Scientist: What surface of the target, a YlxP-like protein from Lentisphaerota, does this nanobody cover? I'm numbering sequentially along each chain, without an antibody scheme.

The target is MIVGILTLELDIPQAYSLKDKRMVLNRVRDRLRQKFNVAVAEVGENDVWNAATVGVVTVSNEQRHANRMLSTVVAYVETLRDCTVADVAMEFL

The starting nanobody is QVQLVESGGGLVQPGRSLRLSCAASGYTISDKILAWYRQAPGKQRELVASIFDDGFTIYADSVKGRFTISRDNGKNTVYLQMNSLKPEDTAVYYCNVFMTNYWGQGTQVTVSS

Here is the predicted structure of the unmutated complex.
Amino acid sequence: MIVGILTLELDIPQAYSLKDKRMVLNRVRDRLRQKFNVAVAEVGENDVWNAATVGVVTVSNEQRHANRMLSTVVAYVETLRDCTVADVAMEFL
Amino acid sequence: QVQLVESGGGLVQPGRSLRLSCAASGYTISDKILAWYRQAPGKQRELVASIFDDGFTIYADSVKGRFTISRDNGKNTVYLQMNSLKPEDTAVYYCNVFMTNYWGQGTQVTVSS
């Protein structure tokens, strides 16, 4: 069993309040859960409205499959217009 | 030395087509994920399409059904076929090896009457 862990650092340049940030993150989280077999949560910097850290987790039989799933998640988030991917980190356990 | 060189941009009328090419040198793309990004004036850069080494593709919702990404590993080249172009597709288009700092210089696509 392989656990894939993706950490996304997002910039949210259109957010002017923590409420705006929450709306963007809720949308991102909901779309990821709808499209992929992943668990998603904001982690880290909760009091900054123009940036967020998002954790994404999946399980697989093989590291290659987990890597492809998480790489696809990154590519999907990069198609969204209300946030920008500033940094990506991946781990496999 | 790694180079990505985009070509095929230009000025076209709405509804027309363009085909962008990105030729890589100094770097073999056959086992890499390749991507096309675009950036319009005053807007953030956005991913348009990507193609995985096994041929799997991802498209932005705004271009699905109109744009097709493809690759020719023998020519070390990735393509973007852009059909039914709209004024909102006006941007500089960049080729990128996904999740790396290898970028092309960009090619301008302008869609206007």

Colleague: A mostly helical face, bordered by strand and loop residues. Every structure and binding effect here is a computed estimate, not a measurement.

Scientist: Give me a call on the binder swaps p.Ile33Gln, p.Asp53Glu and p.Thr57Ile together: keep, cut, or indifferent?

Colleague: Keep; predicted binding improves, making this the best design so far. The start has no reliable pose. Now Gln33 in CDR1 grazes the target's Ser71 and Ala75, while Glu53 and Ile57 in CDR2 make no steady contact. No single swap can take the credit.

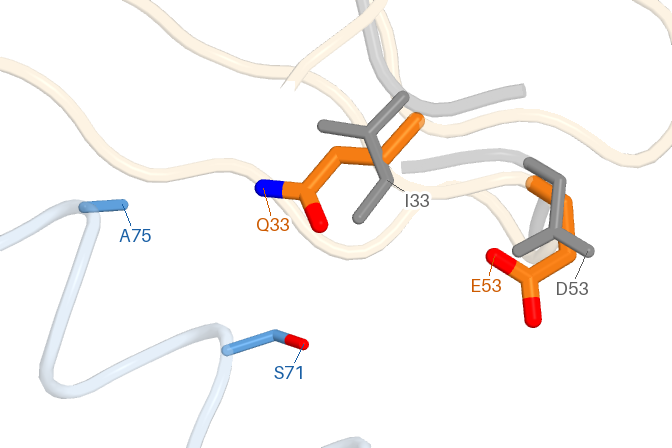
Swaps p.Ile33Gln and p.Asp53Glu with target Ser71 and Ala75; old side chains are gray, new ones orange and target residues blue. Throughout, dashed lines are the polar contacts of just the one model drawn; the text follows the consensus of the predictions, so the two can differ.

Scientist: Would p.Phe98Ile, in CDR3, be a gain or a loss?

Colleague: A large predicted loss. Phe98 rests against the target's Val74 and Ala75, but with isoleucine no dependable pose emerges. A branched side chain may not replace the ring's flat surface.

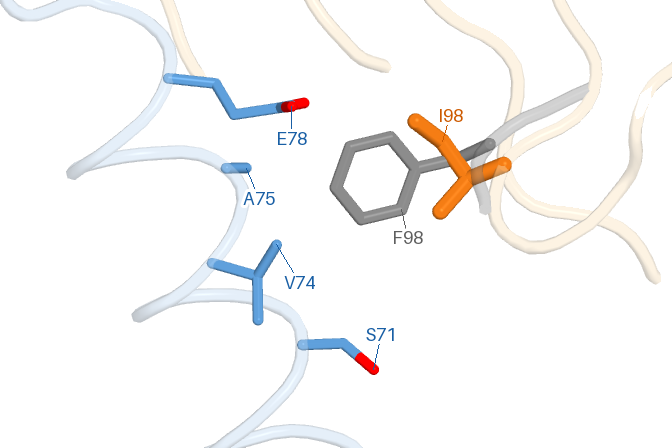
Swap p.Phe98Ile, overlaid on the earlier pose, with target Val74 and Ala75.

Scientist: Is the p.Gln33Thr variant affinity-enhancing, affinity-reducing, or neutral?

Colleague: Affinity-reducing, by prediction. Glutamine's light touch on the target's Ser71 and Ala75 disappears. Threonine is also polar, but probably too short.

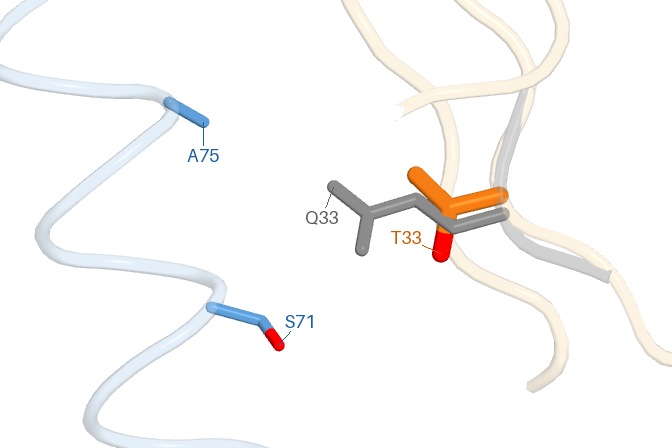
Swap p.Gln33Thr with target Ser71 and Ala75.

Scientist: Classify the effect of p.Phe98Trp: enhancing, neutral, or detrimental?

Colleague: Strongly detrimental, as modelled. Phenylalanine's fit against the target's Val74 and Ala75 gives way to an uncertain pose. Tryptophan's double ring may be too bulky.

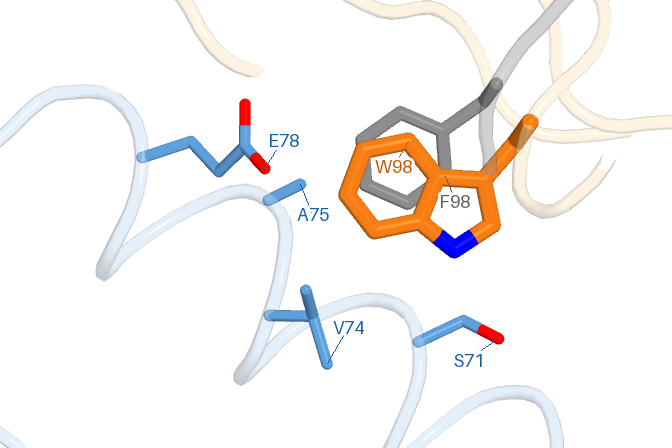
Swap p.Phe98Trp with target Val74 and Ala75.

Scientist: Should I prioritize p.Phe56Ala when choosing binders to make?

Colleague: No particular reason; predicted binding is about unchanged, so Phe56 stays. This CDR2 ring leans on the target's Arg68, which alanine only brushes. That packing seems dispensable.

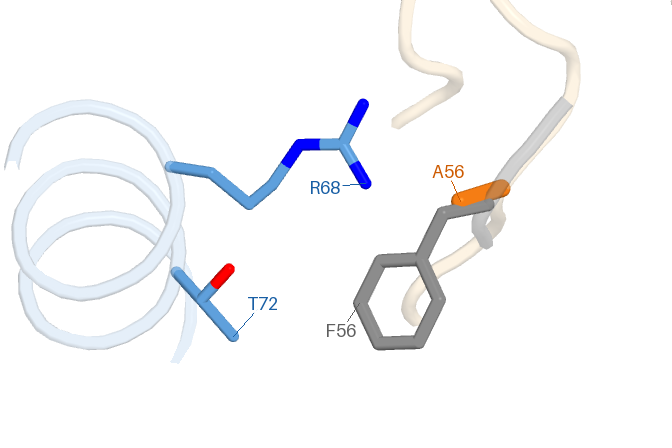
Swap p.Phe56Ala with target Arg68 and Thr72.

Scientist: Keep or cut p.Gln33His with p.Asp54Gln and p.Phe98Met?

Colleague: Cut; predicted binding worsens sharply. Before, Gln33 grazes the target's Ser71 and Ala75, Asp54 in CDR2 forms a salt bridge with Arg68, and Phe98 covers Val74 and Ala75. Afterward, no pose is reliable. Losing the charge or the ring could each matter.

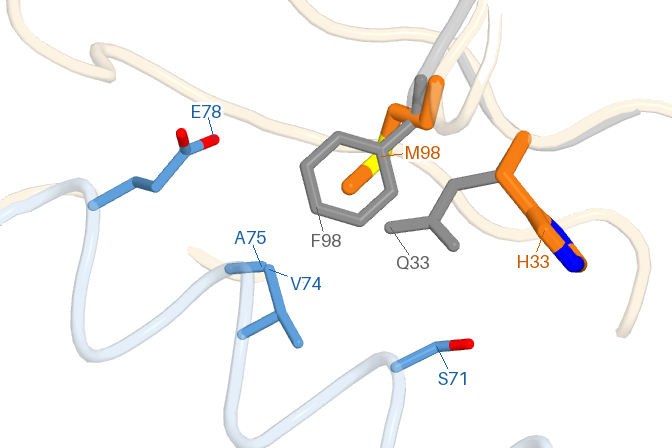
Swaps p.Phe98Met and p.Gln33His, overlaid on the earlier pose, with target Ser71, Val74 and Ala75.

Scientist: Is p.Met99Phe, in CDR3, a gain or a loss?

Colleague: A heavy predicted loss. Met99 nestles against the target's hydrophobic Val74, Val88 and Met90, whereas the variant has no clear placement. A rigid ring probably can't follow that surface as flexible methionine does.

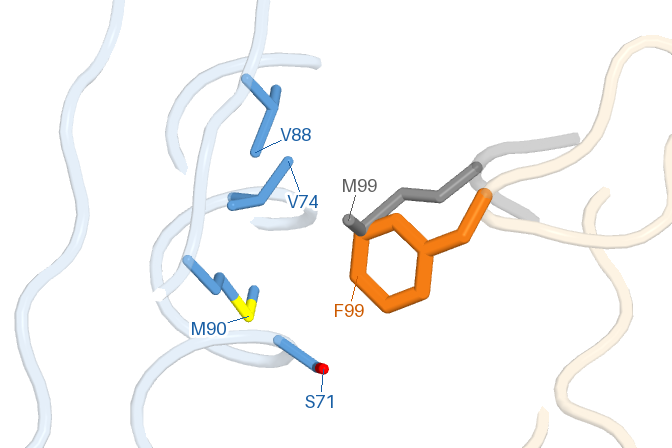
Swap p.Met99Phe, overlaid on the earlier pose, with target Val74, Val88 and Met90.

Scientist: How would you classify the variant combining p.Phe52Glu, p.Phe98Met and p.Met99Val?

Colleague: Strongly affinity-reducing in the prediction. Phe52 in CDR2 lies against the target's Arg68, Ser71 and Thr72, while the CDR3 pair shares Val74. Changing all three leaves no trustworthy pose, perhaps through lost hydrophobic surface, though I can't apportion the blame.

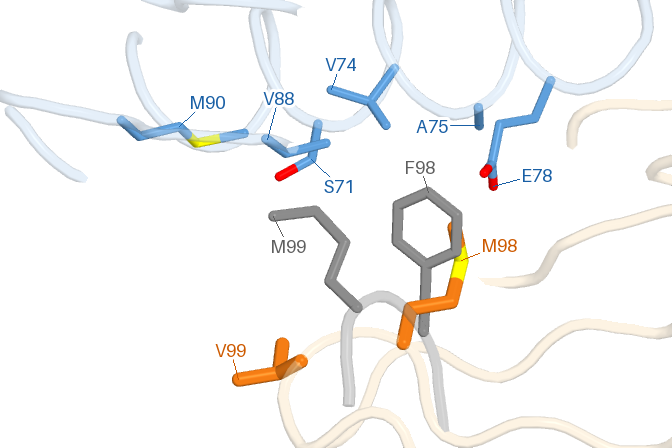
Swaps p.Phe98Met and p.Met99Val, overlaid on the earlier pose, with target Val74, Ala75, Val88 and Met90.

Scientist: Are p.Phe52Leu, p.Asp54Ser and p.Tyr59Glu together enhancing, neutral, or detrimental?

Colleague: Highly detrimental, as computed. The pose becomes uncertain once the binder gives up the Phe52 ring, the Asp54 bridge to target Arg68, and Tyr59's faint contact with target Thr79. These CDR2 effects can't be separated.

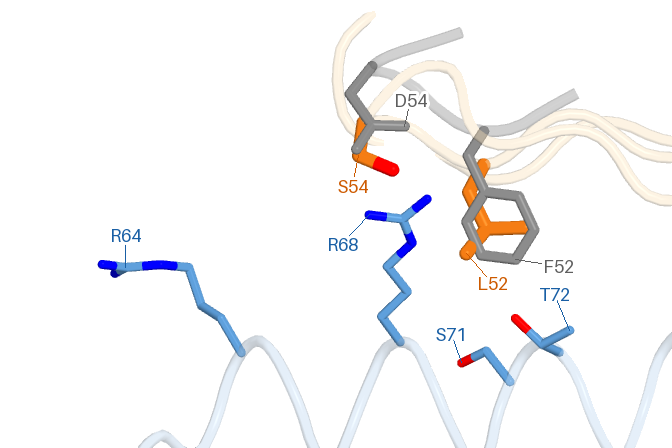
Swaps p.Phe52Leu and p.Asp54Ser with target Arg68, Ser71 and Thr72.

Scientist: Should I prioritize p.Phe52Tyr?

Colleague: No; predicted binding falls steeply. Phenylalanine fits against the target's Arg68, Ser71 and Thr72, yet tyrosine yields no convincing pose. Its hydroxyl may lack room or a hydrogen-bond partner.

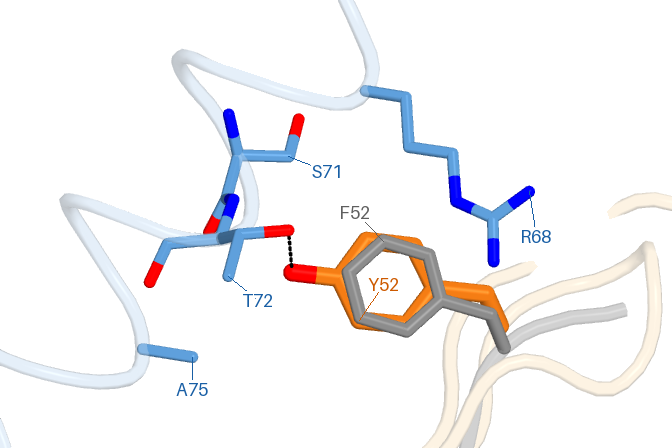
Swap p.Phe52Tyr with target Arg68, Ser71 and Thr72.

Scientist: Your call on p.Phe98Tyr?

Colleague: Cut; predicted binding is far weaker, with no settled pose. The target's Val74 and Ala75, where Phe98 sits, have nonpolar side chains that presumably offer a hydroxyl nothing.

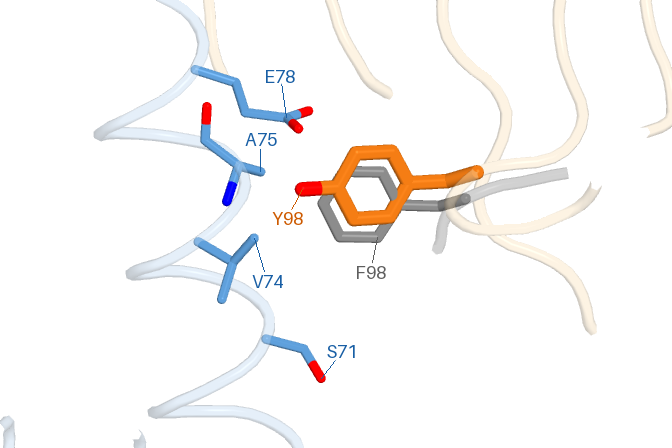
Swap p.Phe98Tyr with target Val74 and Ala75.

Scientist: Would p.Gly55Leu, in CDR2, be a gain or a loss?

Colleague: A predicted gain, and it becomes the best design so far. Neither glycine nor leucine steadily touches the target. Elsewhere, Gln33 now presses on target Ser71, and Glu53 bridges to Arg64 and lies against Arg68. The binder's Tyr37 loses its packing on target Glu78, and Gln44 its hydrogen bond to Thr84, but binder Arg38 escapes the like charge of target Arg81. Leucine may act indirectly, by restricting the loop's shape.

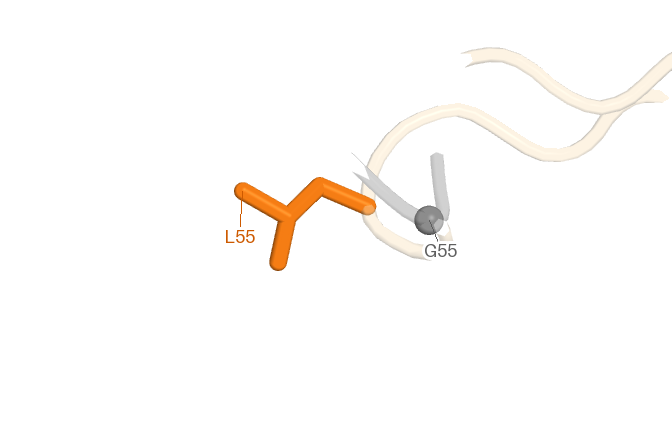
Swap p.Gly55Leu, with the old binder laid onto the new pose and no target residue close enough to draw.

Scientist: Is the p.Phe56Pro variant affinity-enhancing, affinity-reducing, or neutral?

Colleague: Affinity-enhancing, by prediction, so it becomes the best design so far. By now Phe56 covers the target's His65, Arg68, Met69 and Thr72; proline merely skims Thr72. However, Gln33 gains a hydrogen bond to target Ser71, Asp54 bridges to Arg68 again, and Leu55 settles against that arginine. Binder Asp61 loses a salt bridge with target Arg31, while binder Lys64 leaves the like-charged target Lys35. Since alanine was neutral earlier, proline's stiffness may matter more than removing the ring.

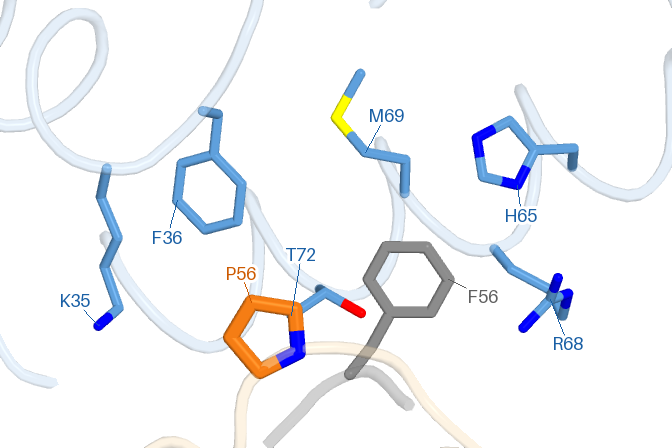
Swap p.Phe56Pro with target His65, Arg68, Met69 and Thr72.

Scientist: How do you classify the effect of p.Gln33Val?

Colleague: Severely detrimental, as modelled. Gln33 both touches and hydrogen-bonds to the target's Ser71; with valine, the pose is unresolved. Valine is short like threonine, and its side chain cannot hydrogen-bond.

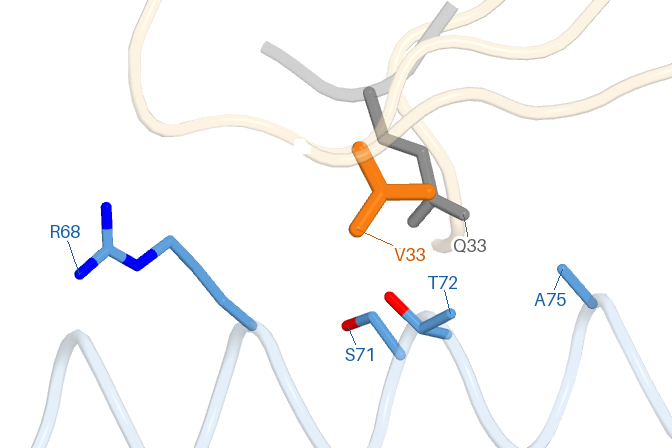
Swap p.Gln33Val with target Ser71.

Scientist: Should I prioritize p.Gln33Val combined with p.Phe98Ile and p.Met99Leu?

Colleague: No; expected binding drops sharply, and no pose is dependable. Beforehand, Gln33 bonds to the target's Ser71, Phe98 spans Val74, Ala75 and Glu78, and Met99 meets Ser71 and Val74. The first two swaps each did badly alone, so this says little about leucine.

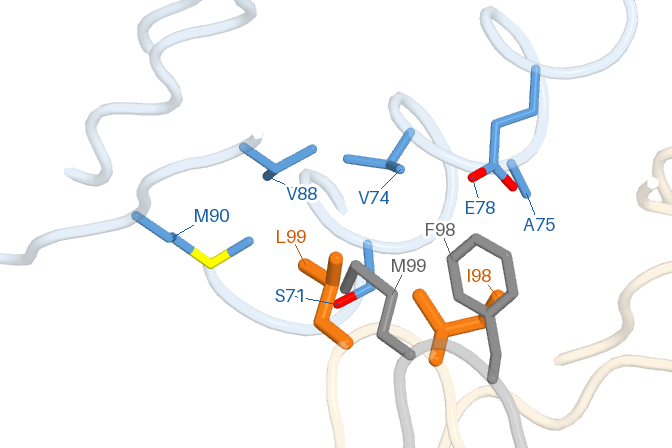
Swaps p.Met99Leu and p.Phe98Ile with target Ser71, Val74, Ala75 and Glu78.

Scientist: Keep, cut, or indifferent on p.Phe52Ser?

Colleague: Cut; predicted binding is much worse. Phe52 sits snugly on the target's Arg68 and Ser71, whereas serine only grazes Arg68 and Thr72. Gln33 loses its hydrogen bond, and Glu53 its bridges to target Arg64 and Arg68. A new backbone hydrogen bond between Glu53 and Arg68 doesn't compensate, nor does Pro56 reaching target Phe36 or Phe98 reaching Ser71. The ring seems to position its polar neighbors.

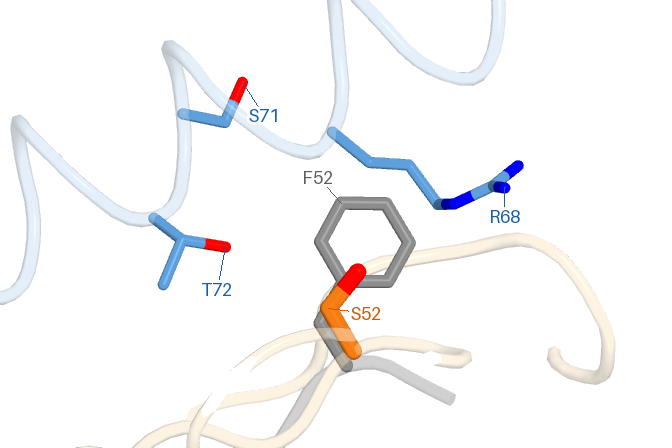
Swap p.Phe52Ser with target Arg68, Ser71 and Thr72.

Scientist: Gain or loss for p.Phe98Leu?

Colleague: A large predicted loss. The ring's contacts with the target's Val74, Ala75 and Glu78 give way to an uncertain pose. Hydrophobicity alone apparently isn't enough.

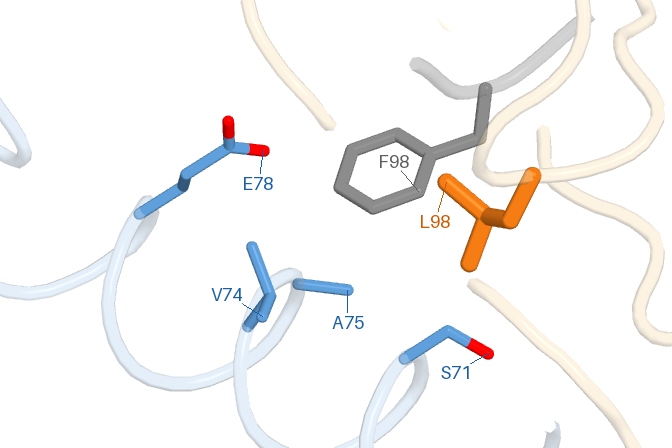
Swap p.Phe98Leu with target Val74, Ala75 and Glu78.

Scientist: And how would you classify the variant with p.Phe52Ser, p.Phe98Ile and p.Met99Leu?

Colleague: Strongly affinity-reducing, as computed, with no credible pose. It removes the rings lying on the target's Arg68 and Ser71 and on Val74, Ala75 and Glu78, and replaces the methionine beside them. Either ring swap is damaging alone, so leucine's role stays unknown.

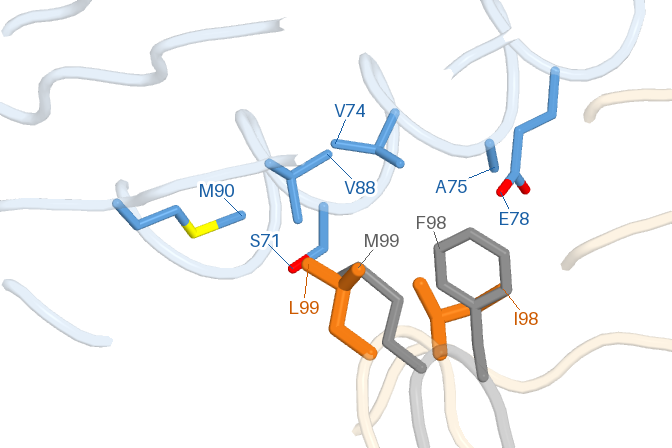
Swaps p.Met99Leu and p.Phe98Ile with target Ser71, Val74, Ala75 and Glu78.

Scientist: Which design is best overall?

Colleague: The one carrying p.Ile33Gln, p.Asp53Glu, p.Gly55Leu, p.Phe56Pro and p.Thr57Ile. It has a confidently modelled interface and far better predicted binding than the start.

Its sequence is QVQLVESGGGLVQPGRSLRLSCAASGYTISDKQLAWYRQAPGKQRELVASIFEDLPIIYADSVKGRFTISRDNGKNTVYLQMNSLKPEDTAVYYCNVFMTNYWGQGTQVTVSS

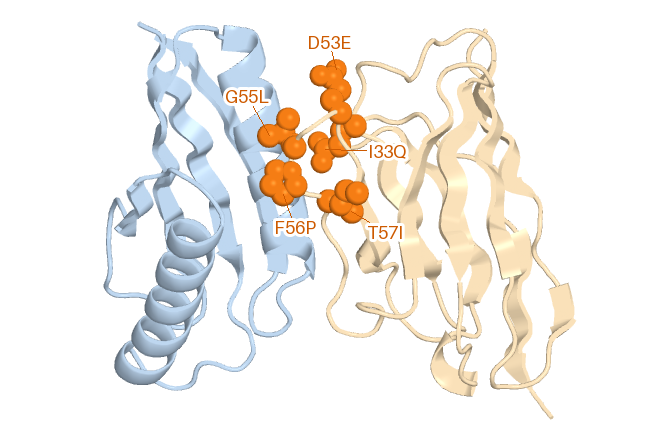
The whole final complex, target pale blue and binder pale orange, with side chains that differ from the start as orange spheres.

Scientist: So what does this target want from a binder?

Colleague: The predictions favor phenylalanine at binder position 52, against target Arg68 and Ser71, and at 98, over Val74, Ala75 and Glu78. They favor flexible Met99 by Val74, and the long, polar Gln33 reaching Ser71. Acidic Glu53 and Asp54 complement the target's Arg64 and Arg68, though neither is tested alone.

In CDR2, they prefer Pro56 beside Leu55, which ends up against target Arg68, Met69 and Thr72. Binder Leu47 and Ile58 add packing around target Ala75, and Tyr37 hydrogen-bonds to Glu78, all untested by swaps.

They disfavor short, branched side chains at binder position 33, phenylalanine at 99, and every replacement tried at 52 or 98, even tyrosine.